Designing a minibinder against 1,4-dihydroxy-2-naphthoyl-CoA hydrolase

The target was 1,4-dihydroxy-2-naphthoyl-CoA hydrolase, an enzyme that cleaves a coenzyme A thioester.

Target sequence: MLLCRTVRFGDTDAAGVVHFARLLSWCHEAYEESLERYGIAAAAIFPGTAAERPAIALPIVHCSADFRRPLVCGDPLAIALEPLRIDPGCFELRYRFSSAGEPVAEGLTRHLAIDSRSRQRCSLPEPIQRWLEASALQGGIQPL

The site comprised a helical face bearing Phe20, Ala21, Leu24, Ser25 and His28, a strand running from Val61 to Phe67, and loop residues including His19, Pro47, Arg53, Pro59, Ile60 and Arg119.

Starting binder, 75 residues: GIARERMKETAREVIEYYNPNAEIESMEFKGDKTLIVHASLPNPPSPSAKGLEIFVKVNDDGFVISIEVRFSYDN

Here is the predicted structure of the unmutated complex.
Amino acid sequence: MLLCRTVRFGDTDAAGVVHFARLLSWCHEAYEESLERYGIAAAAIFPGTAAERPAIALPIVHCSADFRRPLVCGDPLAIALEPLRIDPGCFELRYRFSSAGEPVAEGLTRHLAIDSRSRQRCSLPEPIQRWLEASALQGGIQPL
Amino acid sequence: GIARERMKETAREVIEYYNPNAEIESMEFKGDKTLIVHASLPNPPSPSAKGLEIFVKVNDDGFVISIEVRFSYDN
């Protein structure tokens, strides 16, 4: 799945380069968009009010980002999302950022399935498993 | 120097993005190019991070080239 953006003035710091936190927010936007396009409602995955919490939470347990070069206002940006199942209760998302066809950054988030009541590790929700499987058929996720 | 301030600002931005009420418990520089930050969240929502460990690295020119965040959760 591909998300396209243009770097705006408000995305940049006093030195004129993109804030690192903005990169993280674009990763999360790409993740949310991919779920939506597949038909997974946000309420099924993300916390809402206390009365409508998901039975299985998917907290981030690790994230990272690496810059190859700075991004500046006006740069075109394409974000390719590659989900990868690690095991029955864990997946990673790899984010490849390019500008005008050149790689410029990478991001990674790792997600763990936790039963919301027991607080114990559990299997991934079935819609997430299907989303991961569908992503593999497009060459995104590879079996280990 | 400028690189050290850039590393600290980057860590603060990441903390604000994930846990705006987090309290920084320590900042430790490993040489000239790495910052390690530990922060805690006194009243985390559930399920949420109760703390973060953040690693920020810069290149020879002092630009941030990588961030790693490890989240800790209650029990």

The binder's first helix lay against the helical face, and its fourth strand paired with the target's strand through backbone hydrogen bonds. All structures and binding effects described here were computed, not measured at the bench. Each mutant was made from the running best and compared with it.

Mutant 1. Due to glutamine in place of Ile67 and aspartate in place of Glu68, the predicted interaction was severely undermined. Binder Ile67 had packed against target Phe20, while Glu68 had hydrogen-bonded to target His62. The mutant could not be placed reliably, so its contacts are unknown. A polar amide beside Phe20 or a shorter reach toward His62 could each have been responsible.

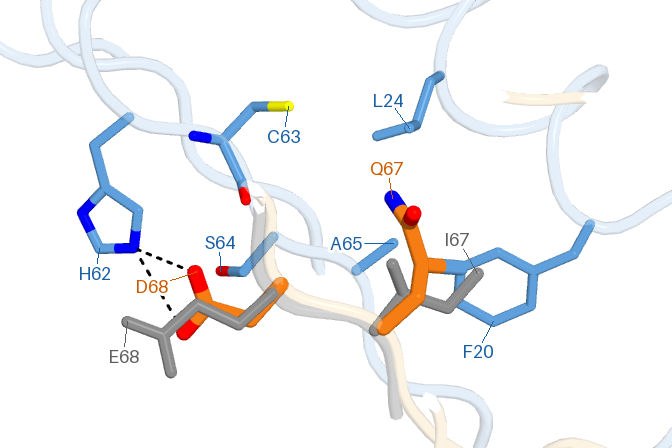
Glutamine for Ile67 and aspartate for Glu68 near target Phe20, Leu24 and His62, with old side chains gray, new ones orange and target residues blue. Dashes in these pictures mark polar contacts in a single prediction; some don't hold up in repeat predictions, and the text doesn't count them.

Mutant 2. With valine in place of Tyr17, predicted affinity went down. The binder's tyrosine had lain across target Leu24 and Ser25, whereas valine only grazed Ala21 and Ser25. It was probably too short to cover Leu24. Farther off, binder Tyr73 lost its hold on target Pro59 and the Ile60 backbone.

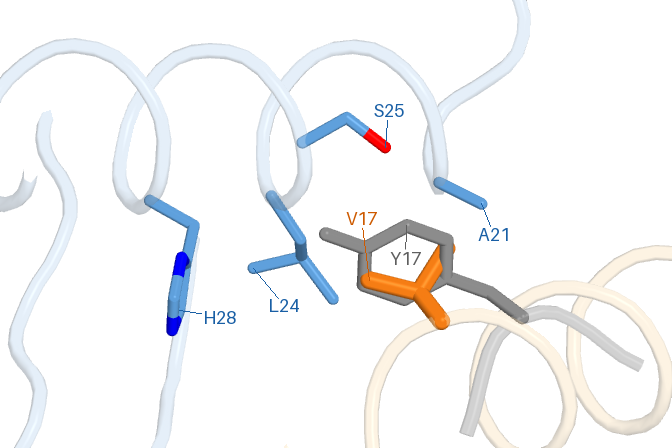
Valine for Tyr17, with target Ala21, Leu24, Ser25 and His28.

Mutant 3. Threonine in place of Ser46, glutamate in place of Ile65 and threonine in place of Ser66 together seemed to hurt predicted binding. Thr46 packed against target Ile114, Thr66 hydrogen-bonded to target Asp66, and Glu65 kept the backbone bond to target Phe67. Meanwhile, binder Phe71 lost its backbone bond to target Val61. The substituted residues' own contacts did not explain the decline.

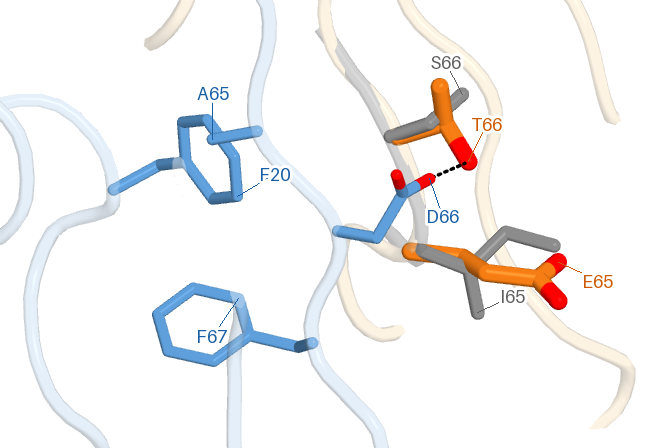
Glutamate for Ile65 and threonine for Ser66, with target Phe20, Ala65, Asp66 and Phe67.

Mutant 4. Threonine in place of Val14 undermined the modelled interaction. Valine had packed against target Leu24, but threonine merely brushed that residue and Ala21, and binder Tyr73 again lost contacts. Threonine is close to valine in shape, so the likely trouble was a hydroxyl facing a nonpolar surface.

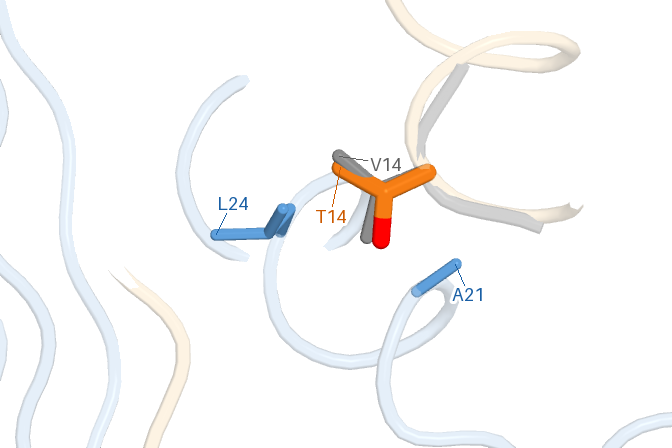
Threonine for Val14, with target Ala21 and Leu24.

Mutant 5. With phenylalanine in place of Tyr17, tyrosine in place of Ser46 and arginine in place of Ile65, predicted affinity stayed level. Phe17 covered target Leu24 and Ser25 as tyrosine had, suggesting that the hydroxyl was dispensable. Tyr46 reached target Leu112, Ile114 and Arg121, and Arg65 kept the backbone bond to target Phe67. Binder Val14 and Phe71 lost contacts, perhaps offsetting the gains, and the starting design remained the running best.

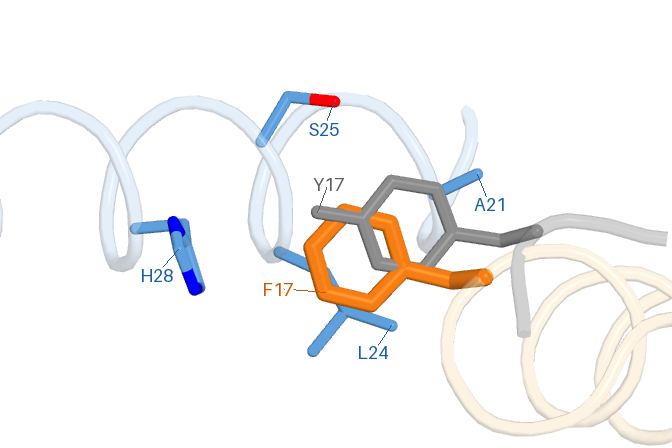
Phenylalanine for Tyr17, with target Ala21, Leu24, Ser25 and His28.

Mutant 6. Lysine in place of Phe71 appeared to weaken predicted binding. The binder's ring had packed along target Ile60, Val61, His62 and Cys63. Lysine kept the backbone bond to Val61 and hydrogen-bonded to the Ile60 backbone, but packed only on Val61, while binder Tyr73 lost its own bond to Ile60. A slender, charged chain was apparently a poor replacement for a broad nonpolar face.

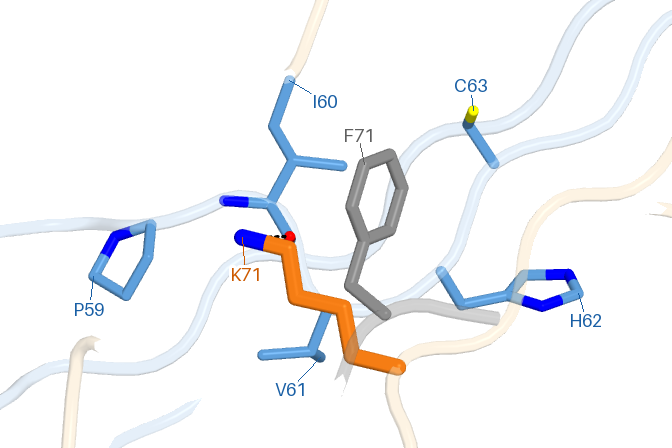
Lysine for Phe71, with target Pro59 through Cys63.

Mutant 7. Asparagine in place of Ser46 and methionine in place of Val69 left the computed interaction essentially undisturbed. Asn46 picked up target Leu112, and Met69 kept both the packing and the backbone bond with target Cys63. Position 69 thus seemed to have room for a longer hydrophobic chain, but neither substitution was carried forward.

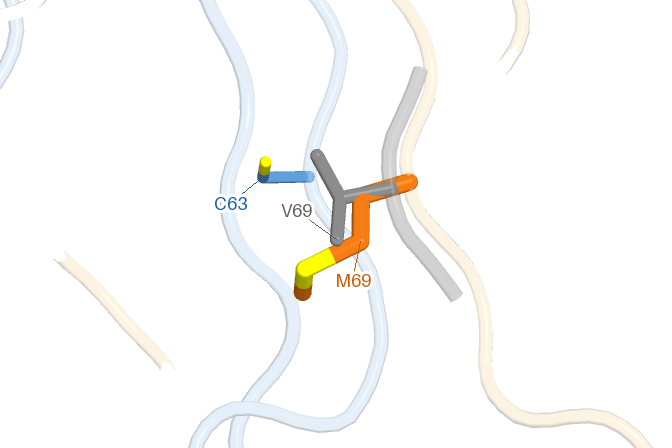
Methionine for Val69, with target Cys63.

Mutant 8. With glutamine in place of Glu68, histidine in place of Arg70 and tyrosine in place of Phe71, predicted affinity fell. Gln68 lost the hydrogen bond to target His62, although His70 made one instead. Tyr71 bonded to the target's Ile60 backbone but packed only on Val61, and binder Tyr73 lost its bond to Ile60. The resemblance to Lys71 suggests that a polar tip was unwelcome there, though the other substitutions may have contributed.

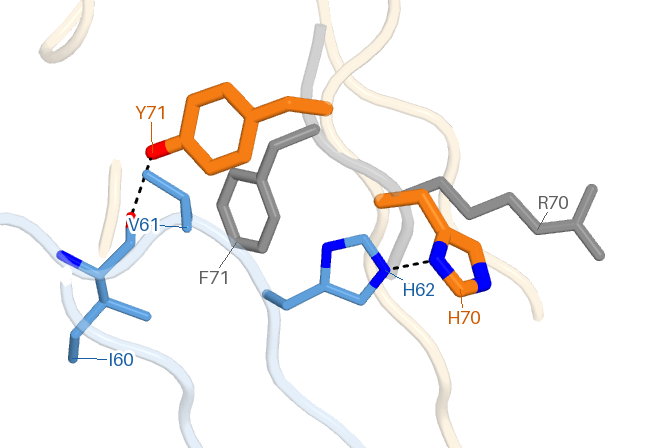
Tyrosine for Phe71 and histidine for Arg70, with target Ile60, Val61 and His62 and the old binder superposed on the new pose.

Mutant 9. Isoleucine in place of Val14, aspartate in place of Pro47 and valine in place of Tyr73 together seemed to help predicted binding. Ile14 packed against target Phe20 instead of Leu24. Asp47 formed a salt bridge with target Arg53, where proline had only skimmed the surface. Val73 retained just the Val61 contact, giving up target Pro59 and Ile60. No single substitution could take the credit, and all three entered the running best.

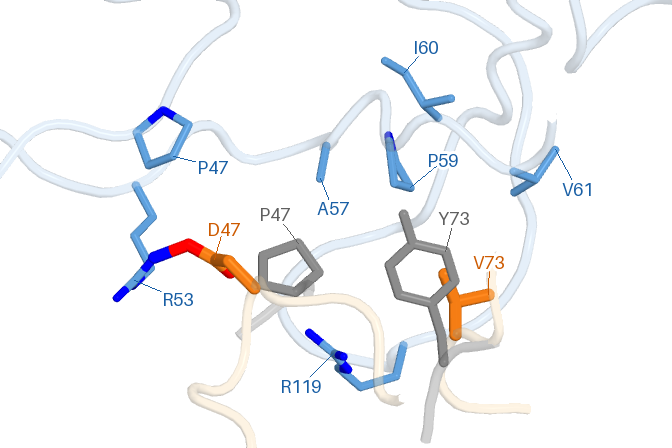
Valine for Tyr73 and aspartate for Pro47, with target Arg53, Pro59, Ile60, Val61 and Arg119.

Mutant 10. Due to leucine in place of Phe63 and phenylalanine in place of Val73, the predicted interaction was undermined. Binder Phe63 had packed against target Val17 and Pro70, whereas leucine hardly reached Pro70. Phe73, despite its size, still packed only on target Val61. Lost packing at position 63 was a plausible cause, but was not tested alone.

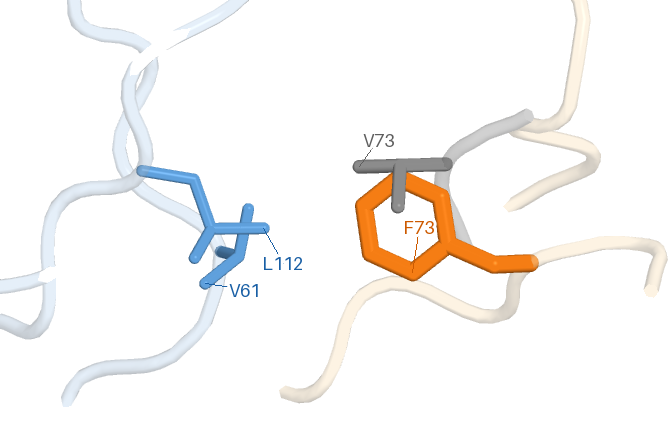
Phenylalanine for Val73, with target Val61 and Leu112 and the old binder superposed on the new pose.

Mutant 11. With leucine in place of Tyr17, computed affinity dropped. Leucine held on to target Leu24 but not Ser25. Nearby, binder Glu13 lost its hydrogen bonds to the backbone of target Phe20 and Ala21, and binder Ile14 came off Phe20. The smaller side chain may have let the helix settle differently.

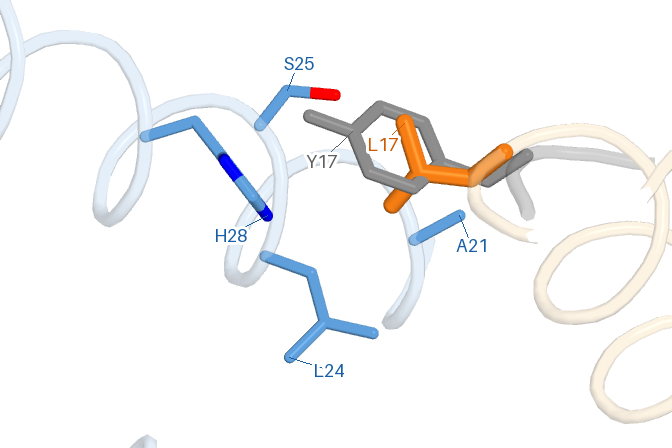
Leucine for Tyr17, with target Ala21, Leu24, Ser25 and His28.

Mutant 12. Leucine in place of Tyr17, paired with asparagine in place of Leu41, appeared to strengthen predicted binding. Leu17 again packed only on target Leu24, and the same Glu13 and Ile14 contacts went, but binder Tyr18 now packed against and hydrogen-bonded to target His28. Only Asn41 distinguished this mutant from the previous one, yet neither it nor Leu41, in the binder's second strand, made a steady target contact. Its benefit was presumably indirect, perhaps through the binder's fold. Both substitutions joined the running best.

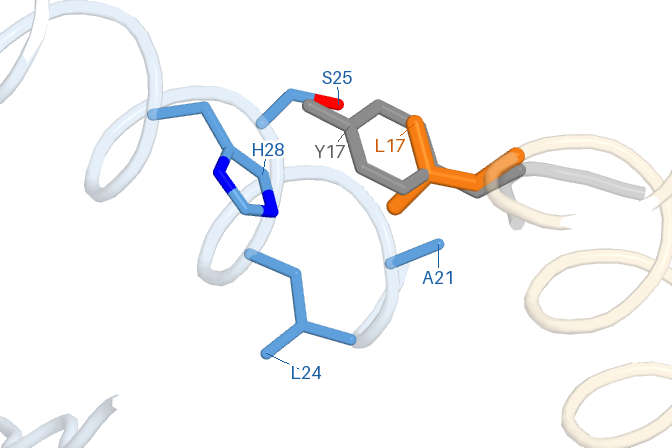
Leucine for Tyr17, with target Ala21, Leu24, Ser25 and His28.

Mutant 13. Glycine in place of Ile67 and isoleucine in place of Val69 left the modelled interaction about as it was, and neither was kept. Glycine gave up packing on target Phe20, Leu24, Ser64 and Ala65 but retained the backbone bond to Ala65. Ile69 engaged target Cys63 as valine had. Binder Ile14 returned to Phe20, which may have compensated for the missing side chain.

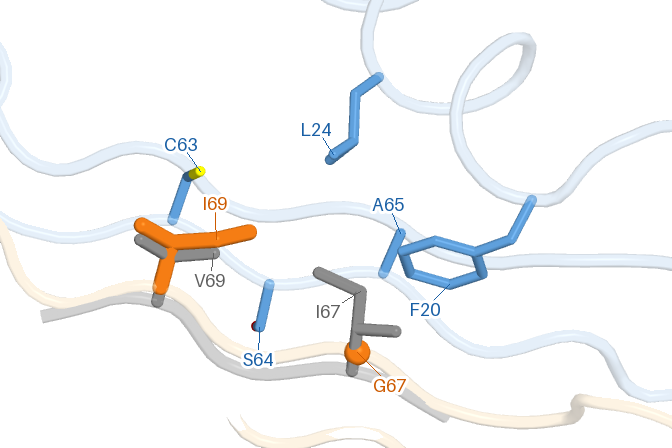
Glycine for Ile67 and isoleucine for Val69, with target Phe20, Leu24, Cys63, Ser64 and Ala65.

Mutant 14. With tyrosine in place of Ile65, predicted affinity was flat, and the running best stood. Either residue met target Phe67 through a backbone hydrogen bond alone. That bond needs no particular side chain, which probably explains the tolerance.

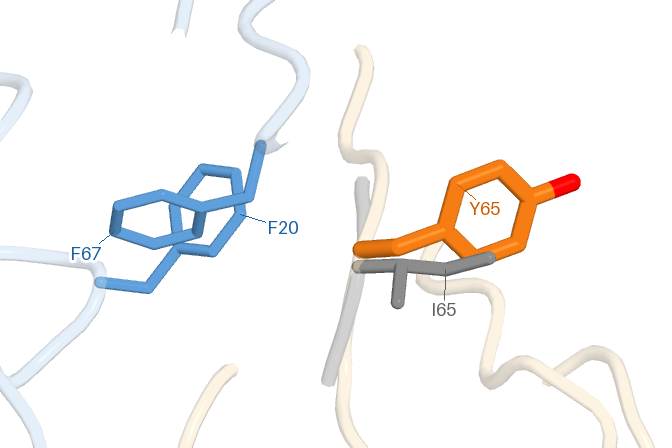
Tyrosine for Ile65, with target Phe20 and Phe67.

Mutant 15. Aspartate in place of Ile67 and tyrosine in place of Val69 seemed to hurt predicted binding badly. The old side chains had packed against target Phe20, Leu24 and Cys63, among others, and no dependable model of the new complex emerged. Considering glutamine and glycine at position 67, a polar group on this nonpolar patch may have cost more than an empty space. Crowding by Tyr69 was also possible.

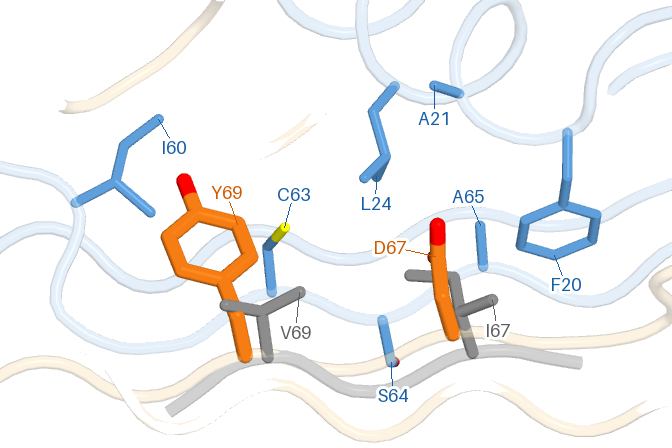
Aspartate for Ile67 and tyrosine for Val69, with target Phe20, Leu24, Cys63 and Ala65.

Mutant 16. Due to tyrosine in place of Val73, the predicted interaction was reinforced. Valine had packed only on target Val61. The restored tyrosine packed against target Pro59 and hydrogen-bonded to the Ile60 backbone. Phenylalanine had made neither contact, so the hydroxyl probably helped anchor the ring. This became the running best, and it suggested that mutant 9 had gained in spite of Val73.

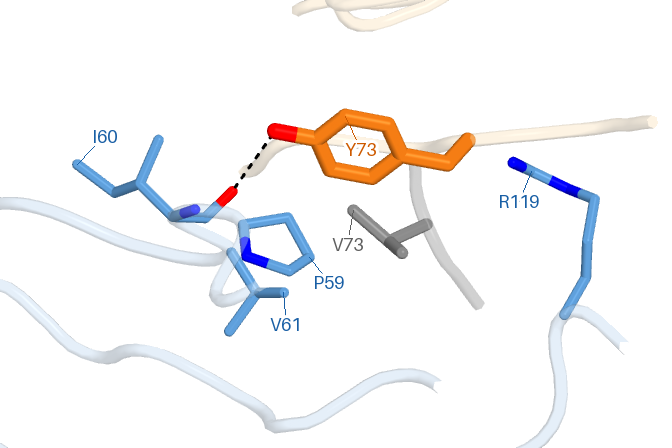
Tyrosine for Val73, with target Pro59, Ile60, Val61 and Arg119.

Mutant 17. With glutamate in place of Pro45 and proline in place of Asp47, expected affinity hardly moved. Binder position 45 had no steady target contact before or after. The new proline packed against the target's own Pro47, as aspartate had, but could not form the salt bridge with target Arg53. That bridge therefore seemed dispensable in this setting, and the running best was retained.

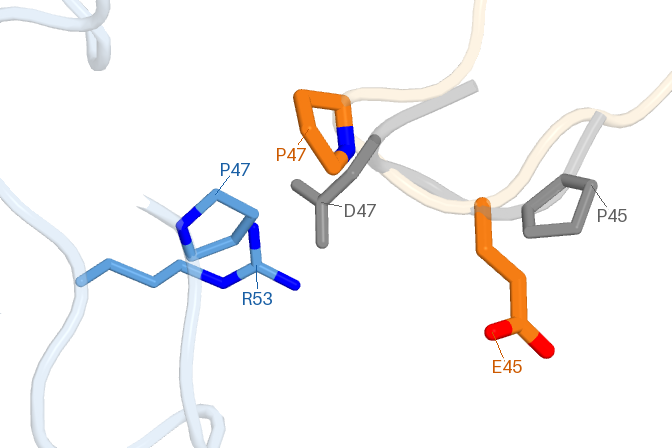
Proline for Asp47 and glutamate for Pro45, with target Pro47 and Arg53.

The best design overall was mutant 16, with a confidently modelled interface and far better predicted binding than the start. It carried isoleucine in place of Val14, leucine in place of Tyr17, asparagine in place of Leu41 and aspartate in place of Pro47.

Final sequence: GIARERMKETAREIIELYNPNAEIESMEFKGDKTLIVHASNPNPPSDSAKGLEIFVKVNDDGFVISIEVRFSYDN

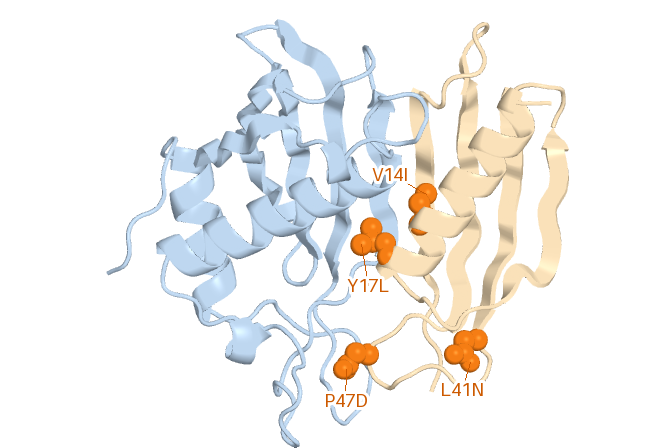
The final complex, with the target pale blue, the binder pale orange and side chains that differ from the start as orange spheres.

Against this target, the predictions favored a binder strand whose residues 65, 67, 69 and 71 paired with the backbone of target Phe67, Ala65, Cys63 and Val61. Along that strand they preferred phenylalanine at 71 and a moderately sized hydrophobic residue at 69, with tyrosine at 73 to reach target Pro59 and Ile60. Isoleucine suited position 67, although glycine was tolerated alongside Ile69. Glu68 supplied a hydrogen bond to target His62, while position 65 was comparatively permissive.

On the binder's helix, the predictions favored a nonpolar residue at 14 and enough bulk at 17 to cover target Leu24, either an aromatic ring or leucine accompanied by Asn41. Glu13 and Tyr18 added hydrogen bonds to target His19 and His28, whereas the salt bridge from Asp47 appeared optional. They disfavored threonine at 14, valine at 17 and polar tips at 71. Above all, they argued against polar or charged side chains at 67, beside target Phe20, though these were tested only together with other substitutions.